Side-chain replacements in a minibinder against TsaE

The target was the tRNA threonylcarbamoyladenosine biosynthesis protein TsaE from Actinomycetota.

Target sequence: MLNARTSSVEQTAQLAAAISQLVTPGDLILLSGDLGAGKTTFTKGFGAALGVSEPITSPTFTLVREYQGRLKLYHLDVYRIEQIEEALDLGLAELLDEGAVTLIEWAQNIANELPADHLEISIELGDGDDDRLYRFALTGARWAARAAALAASLAPWNDASASADR

Starting minibinder sequence: SESRRLLIRTLIFAINLFLFGVNDREERREIASRLEARGNAGLVDQFLDILDAADRGDREGFLRRIKAFHADFKASQ

All structures and effects on binding described here were computed, and none has been checked by experiment.

Trial 1. The replacement I12→F improved predicted binding. In the binder's first helix, isoleucine had reached only the target's V64, whereas phenylalanine also met L63, L88, G91 and L95. The larger ring probably filled a hydrophobic hollow that isoleucine had left partly empty. The gain came even though the binder's N16 lost hydrogen bonds to the target's T62 and L63 backbone, and the binder's F20 lost contact with T62. This design became the parent, the sequence on which the next replacements were made.

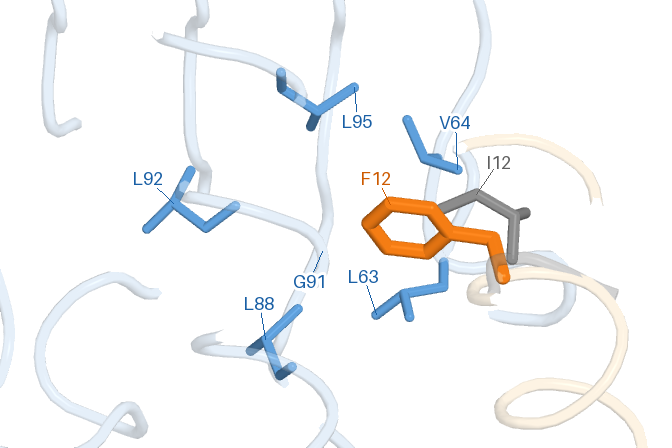
I12→F among target residues L63, V64, L88, G91, L92 and L95, with the old side chain in gray, the new one in orange and the target's residues in blue. Only one of the repeated predictions is pictured each time, with dashes for its possible hydrogen bonds; some don't hold up in repeat predictions, and the text doesn't count them.

Trial 2. With R4→Q/L11→Y, both in the first helix, predicted affinity decreased sharply. Arginine had formed salt bridges with the target's E94 and D97 and rested against E98, but neutral glutamine only grazed this acidic patch. Tyrosine kept leucine's contact with the target's L90 and added G91, while the binder's H70 stopped pressing against E94. The lost charge pairing was a plausible cause, although the bulkier tyrosine could also have contributed. The parent was kept.

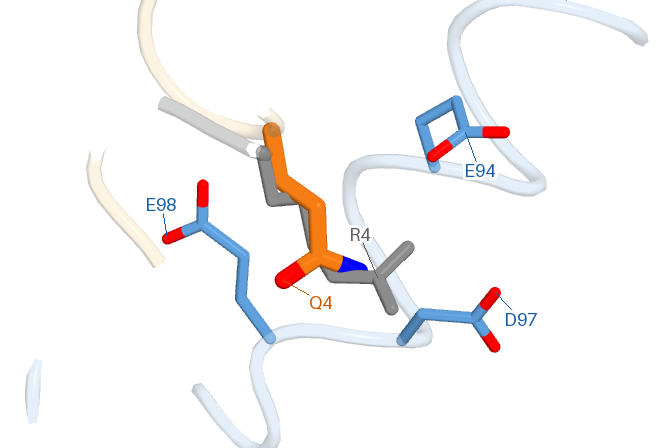
R4→Q beside the target's E94, D97 and E98.

Trial 3. The pair S1→H/R59→L gave a poorer predicted binder. Neither serine nor histidine at the binder's N-terminus engaged the target consistently. In the fourth helix, R59 had lain against the target's Q83 and hydrogen-bonded to its backbone. Leucine stayed in contact, but its hydrocarbon side chain could not supply that bond. This made position 59 the likelier source of the decline, though the two replacements were not separated. The binder's F20 regained contact with the target's T62, but the pair was dropped.

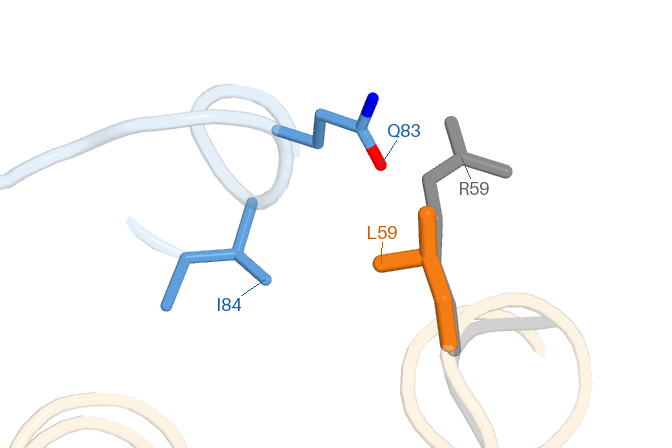
R59→L near the target's Q83 and I84.

Trial 4. F62→H underperformed the parent in silico. Phenylalanine in the fourth helix had leaned on the target's I84, while the smaller, more polar histidine had no lasting contact with the target. The binder's I15 and F18 also lost touch with I84, and I15 with the target's L63. New contacts appeared elsewhere, including one between the binder's F20 and the target's I81, but did not compensate. F62 appeared to support a whole hydrophobic cluster around I84, and it was retained.

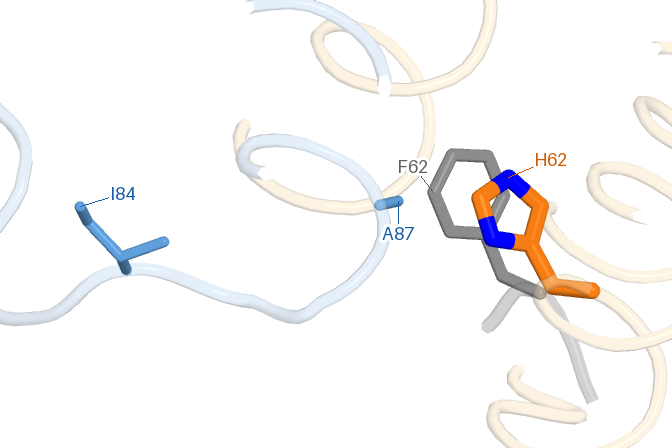
F62→H near the target's I84 and A87.

Trial 5. Predicted binding was reduced by I15→T/K74→Q. Isoleucine in the first helix had touched the target's L63, I84 and A87, of which the smaller threonine reached only L63. In the fourth helix, lysine's salt bridge to the target's E94 became a hydrogen bond from neutral glutamine. Either the thinner hydrophobic contact or the missing charge could have been responsible, and neither replacement was carried forward.

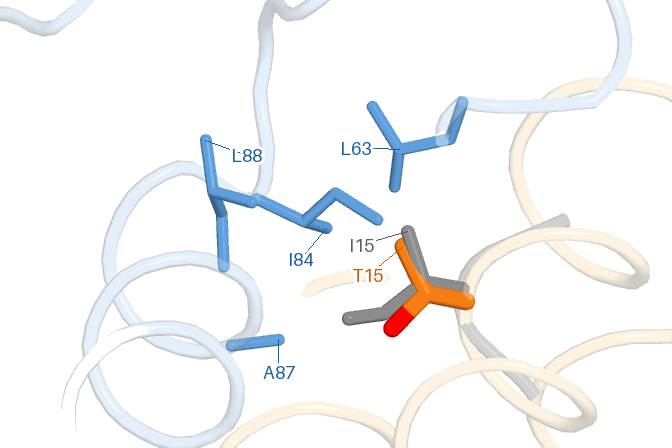
I15→T with the target's L63, I84, A87 and L88.

Trial 6. L19→I left predicted binding essentially unchanged. Both side chains, projecting from the end of the first helix, rested against the target's I81 and I84. Leucine and isoleucine are hydrophobic isomers, and this site seemed indifferent to where the chain branched. With nothing gained, the parent kept leucine.

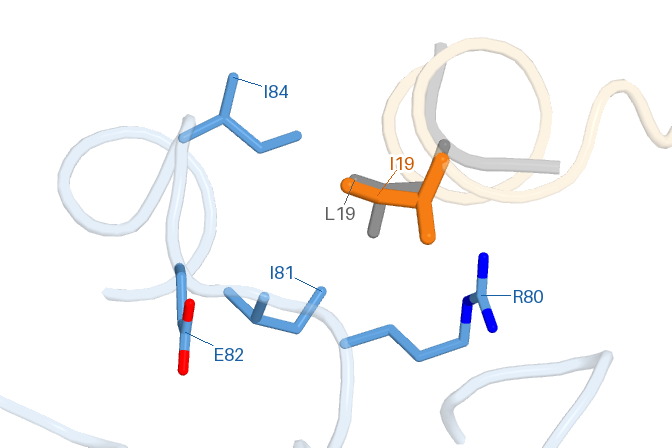
L19→I beside the target's R80, I81, E82 and I84.

Trial 7. F12→Q/F18→M, both in the first helix, produced a much poorer predicted binder. Glutamine kept the contact with the target's V64 and hydrogen-bonded to T62, but gave up the ring's contacts with L63, L88, G91 and L95. Methionine touched the target's I84, as F18 had. The binder's N16 recovered its hydrogen bonds to the target's T62 and L63 backbone, while its R59 lost the bond to Q83. The emptied hollow at position 12 was the main suspect, although this pair alone could not establish that. Both replacements were discarded.

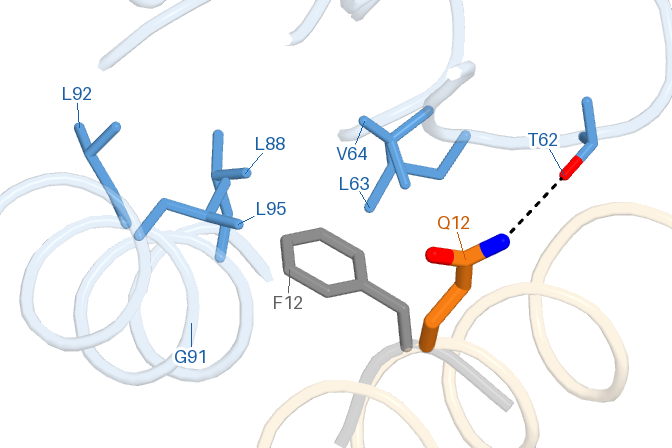
F12→Q among the target's T62, L63, V64, L88, G91, L92 and L95.

Trial 8. Predicted affinity increased with V22→N. This position lay in the loop after the binder's first helix, where valine had only brushed the target's F61. Asparagine instead hydrogen-bonded to the backbone of F61. A target loop can leave backbone groups free to pair with a short polar side chain, and that bond was probably worth more than a marginal hydrophobic contact. N22 joined F12 in the new parent.

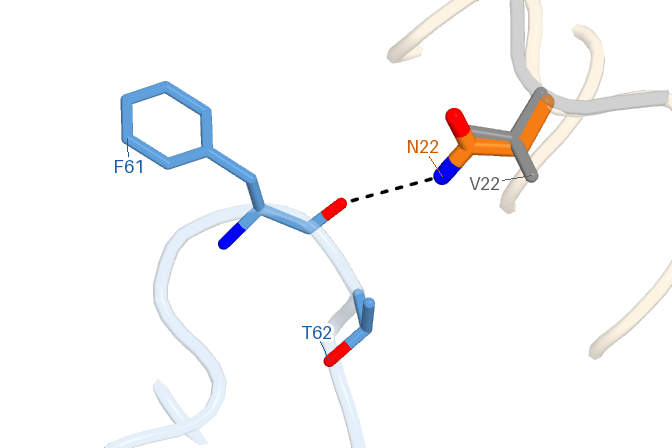
V22→N next to the target's F61 and T62.

Trial 9. The design carrying I15→M/I66→M outperformed the parent in silico. In this parent, I15 had touched the target's L63 and A87, and the longer, more flexible methionine added I84 and L88. In the fourth helix, I66 had sat against the target's A87, whereas methionine only skimmed A87 and L90. The binder's L19 also gained the target's L63, and the binder's L63 gained the target's E86. Fuller hydrophobic packing at position 15 would fit both this result and the decline with threonine, but neither methionine was tested alone. Both were carried forward.

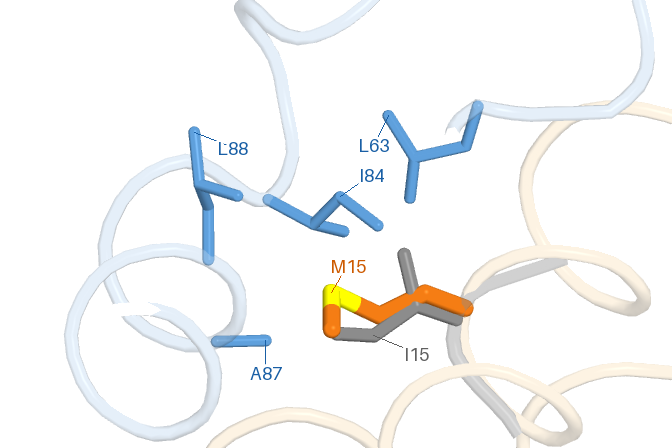
I15→M with the target's L63, I84, A87 and L88.

Trial 10. R4→K was predicted to be harmless, with no clear benefit. Like arginine, lysine formed salt bridges with the target's E94 and D97 and lay along D97 and E98, and it also rested against E94. Set beside the glutamine of trial 2, this suggested that a positive charge mattered more here than the particular group carrying it, although that earlier trial had also altered position 11. Arginine stayed in the parent.

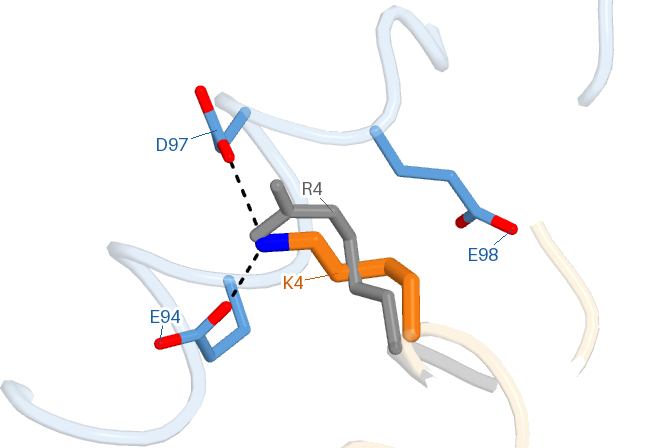
R4→K facing the target's E94, D97 and E98.

Trial 11. F12→Q, this time on its own, was predicted to be very harmful. The parent's ring had been surrounded by the target's L63, V64, L76, L88, G91 and L95, and glutamine reached only V64. The binder's N16 traded its bond to the target's T62 backbone for bonds to the T62 side chain and L63 backbone, and the backbone of the binder's L19 bonded to the target's R80. These polar gains evidently could not make up for the lost hydrophobic burial. Glutamine alone was thus enough to cause a drop like that of trial 7, and F12 remained.

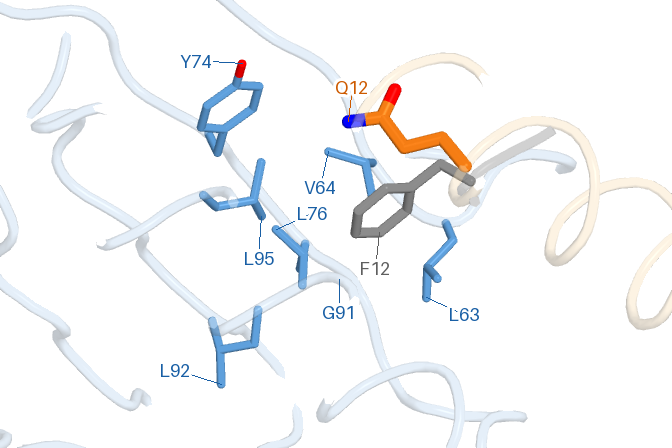
F12→Q among the target's L63, V64, Y74, L76, G91, L92 and L95.

Trial 12. M66→R greatly reduced predicted binding. Methionine had made only light contact with the target's A87 and L90, while arginine pressed against A87 and hydrogen-bonded to its backbone. Elsewhere, however, the binder's K67 lost its contact and salt bridge with the target's E86, and the binder's R5 lost its salt bridge with the target's E66. A bulky charged group beside a nonpolar surface may have been costly to bury and may have shifted the binder's seating. The parent kept methionine.

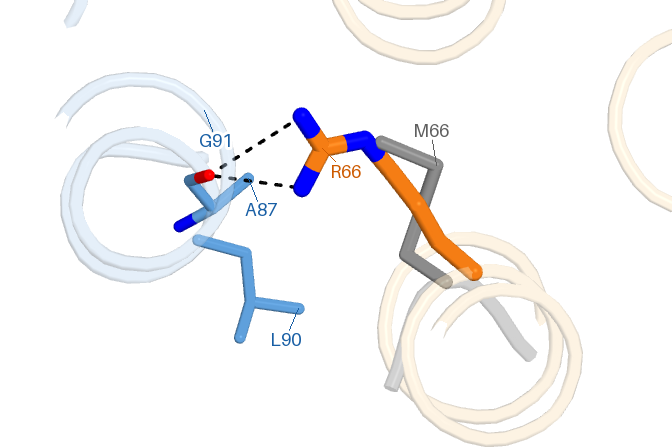
M66→R near the target's A87, L90 and G91.

Trial 13. Predicted affinity decreased with R59→Y. Tyrosine gave up arginine's contact and backbone hydrogen bond with the target's Q83, and instead touched I84 and bonded to the backbone of A87. The binder's F62 and L63 both lost contact with I84, as though the ring had displaced them, while its I8 gained the target's Y74. Leucine and tyrosine had now both removed the Q83 bond in designs that fared worse, which suggested that this bond was useful. R59 was retained.

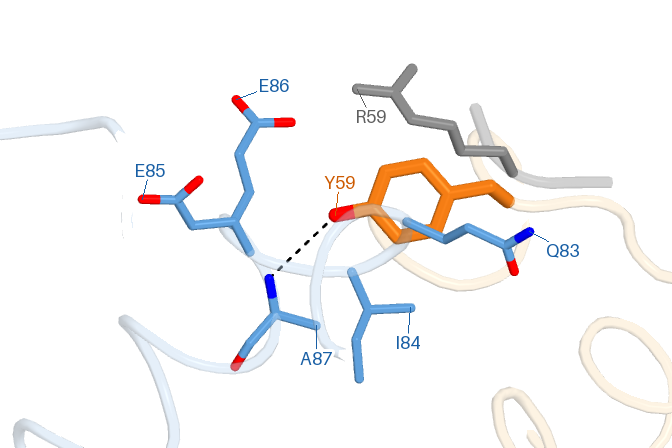
R59→Y beside the target's Q83, I84, E85, E86 and A87.

Trial 14. The L19→W variant underperformed in silico. Tryptophan preserved leucine's contacts with the target's L63 and I84, added I81 and hydrogen-bonded to the backbone of Q83. Those gains did not explain the decline, and the only visible cost was that the binder's M15 lost contact with I84. Since isoleucine had been tolerated, the large indole ring may have crowded a site suited to a medium-sized side chain. Leucine was kept.

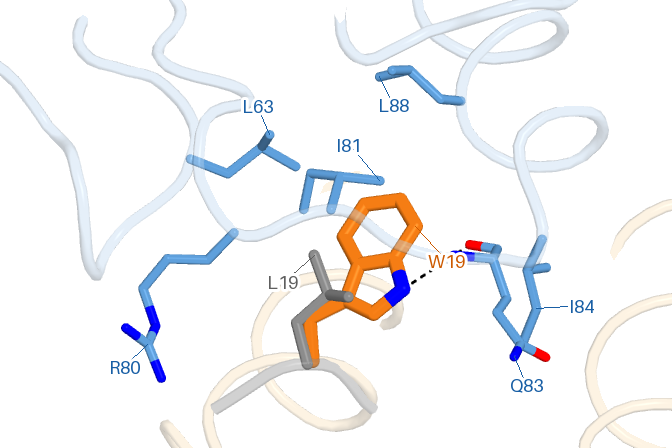
L19→W with the target's L63, R80, I81, Q83, I84 and L88.

Trial 15. With H70→N, predicted binding was about the same. Histidine in the fourth helix had touched the target's L90 and E94 and hydrogen-bonded to E94, whereas asparagine kept only L90. The bond appeared dispensable, perhaps because the binder's R4 and K74 already paired with E94. The replacement was not adopted.

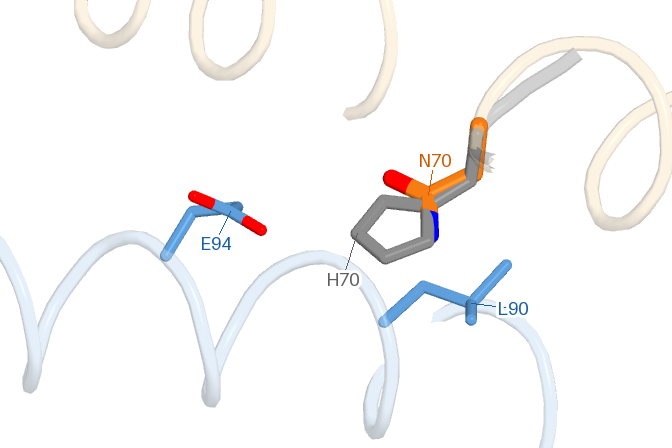
H70→N near the target's L90 and E94.

Trial 16. F18→Y was predicted to be neither helpful nor harmful. Both rings rested on the target's I84 from the first helix, and the added hydroxyl found no bonding partner on the target. The shared aromatic ring apparently did the work, and the parent was left as it stood.

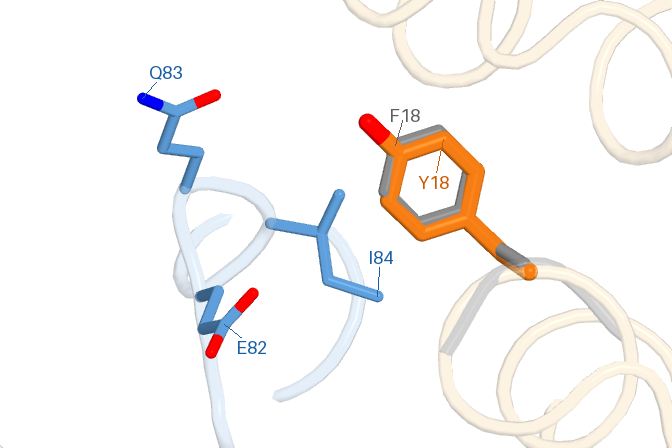
F18→Y beside the target's E82, Q83 and I84.

The best design overall was the one from trial 9, carrying I12→F/I15→M/V22→N/I66→M. It was a far better predicted binder than the starting design, and its interface was modeled with confidence.

Final minibinder sequence: SESRRLLIRTLFFAMNLFLFGNNDREERREIASRLEARGNAGLVDQFLDILDAADRGDREGFLRRMKAFHADFKASQ

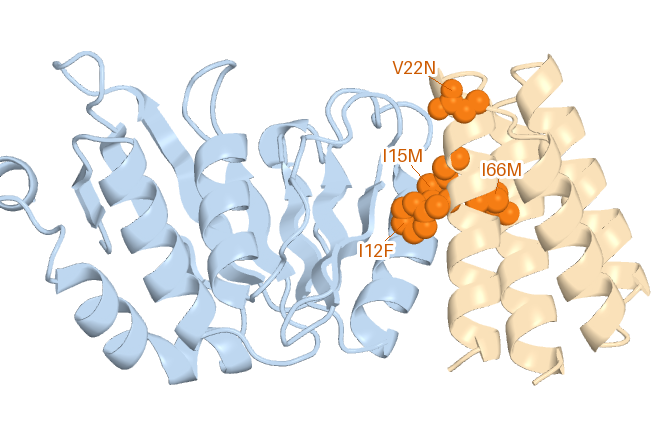
The whole final complex, with the target in pale blue, the binder in pale orange and the side chains that differ from the start as orange spheres.

Against this target, the predictions most clearly favored a large hydrophobic ring at binder position 12, filling the hollow lined by the target's L63, V64, L76, L88, G91 and L95. They also favored nonpolar cover for the target's I84 and A87, with phenylalanine at binder position 62, phenylalanine or tyrosine at 18, and leucine or isoleucine at 19. Methionines at 15 and 66 were beneficial as a pair.

Around that core, the predictions favored hydrogen bonds to the target's backbone, from the binder's N22 to F61 and from its R59 to Q83. Arginine or lysine at binder position 4 suited the target's acidic E94 and D97. The binder's R5, K67 and K74 supplied further salt bridges to the target's E66, E86 and E94, though their individual worth was not isolated, while the hydrogen bond from the binder's H70 seemed optional.

The predictions argued against polar or charged side chains in the hydrophobic core, such as glutamine at binder position 12, histidine at 62 or arginine at 66. Tryptophan at 19 and tyrosine at 59 were also disfavored. New hydrogen bonds did not rescue the designs that gave up hydrophobic packing or salt bridges to make them.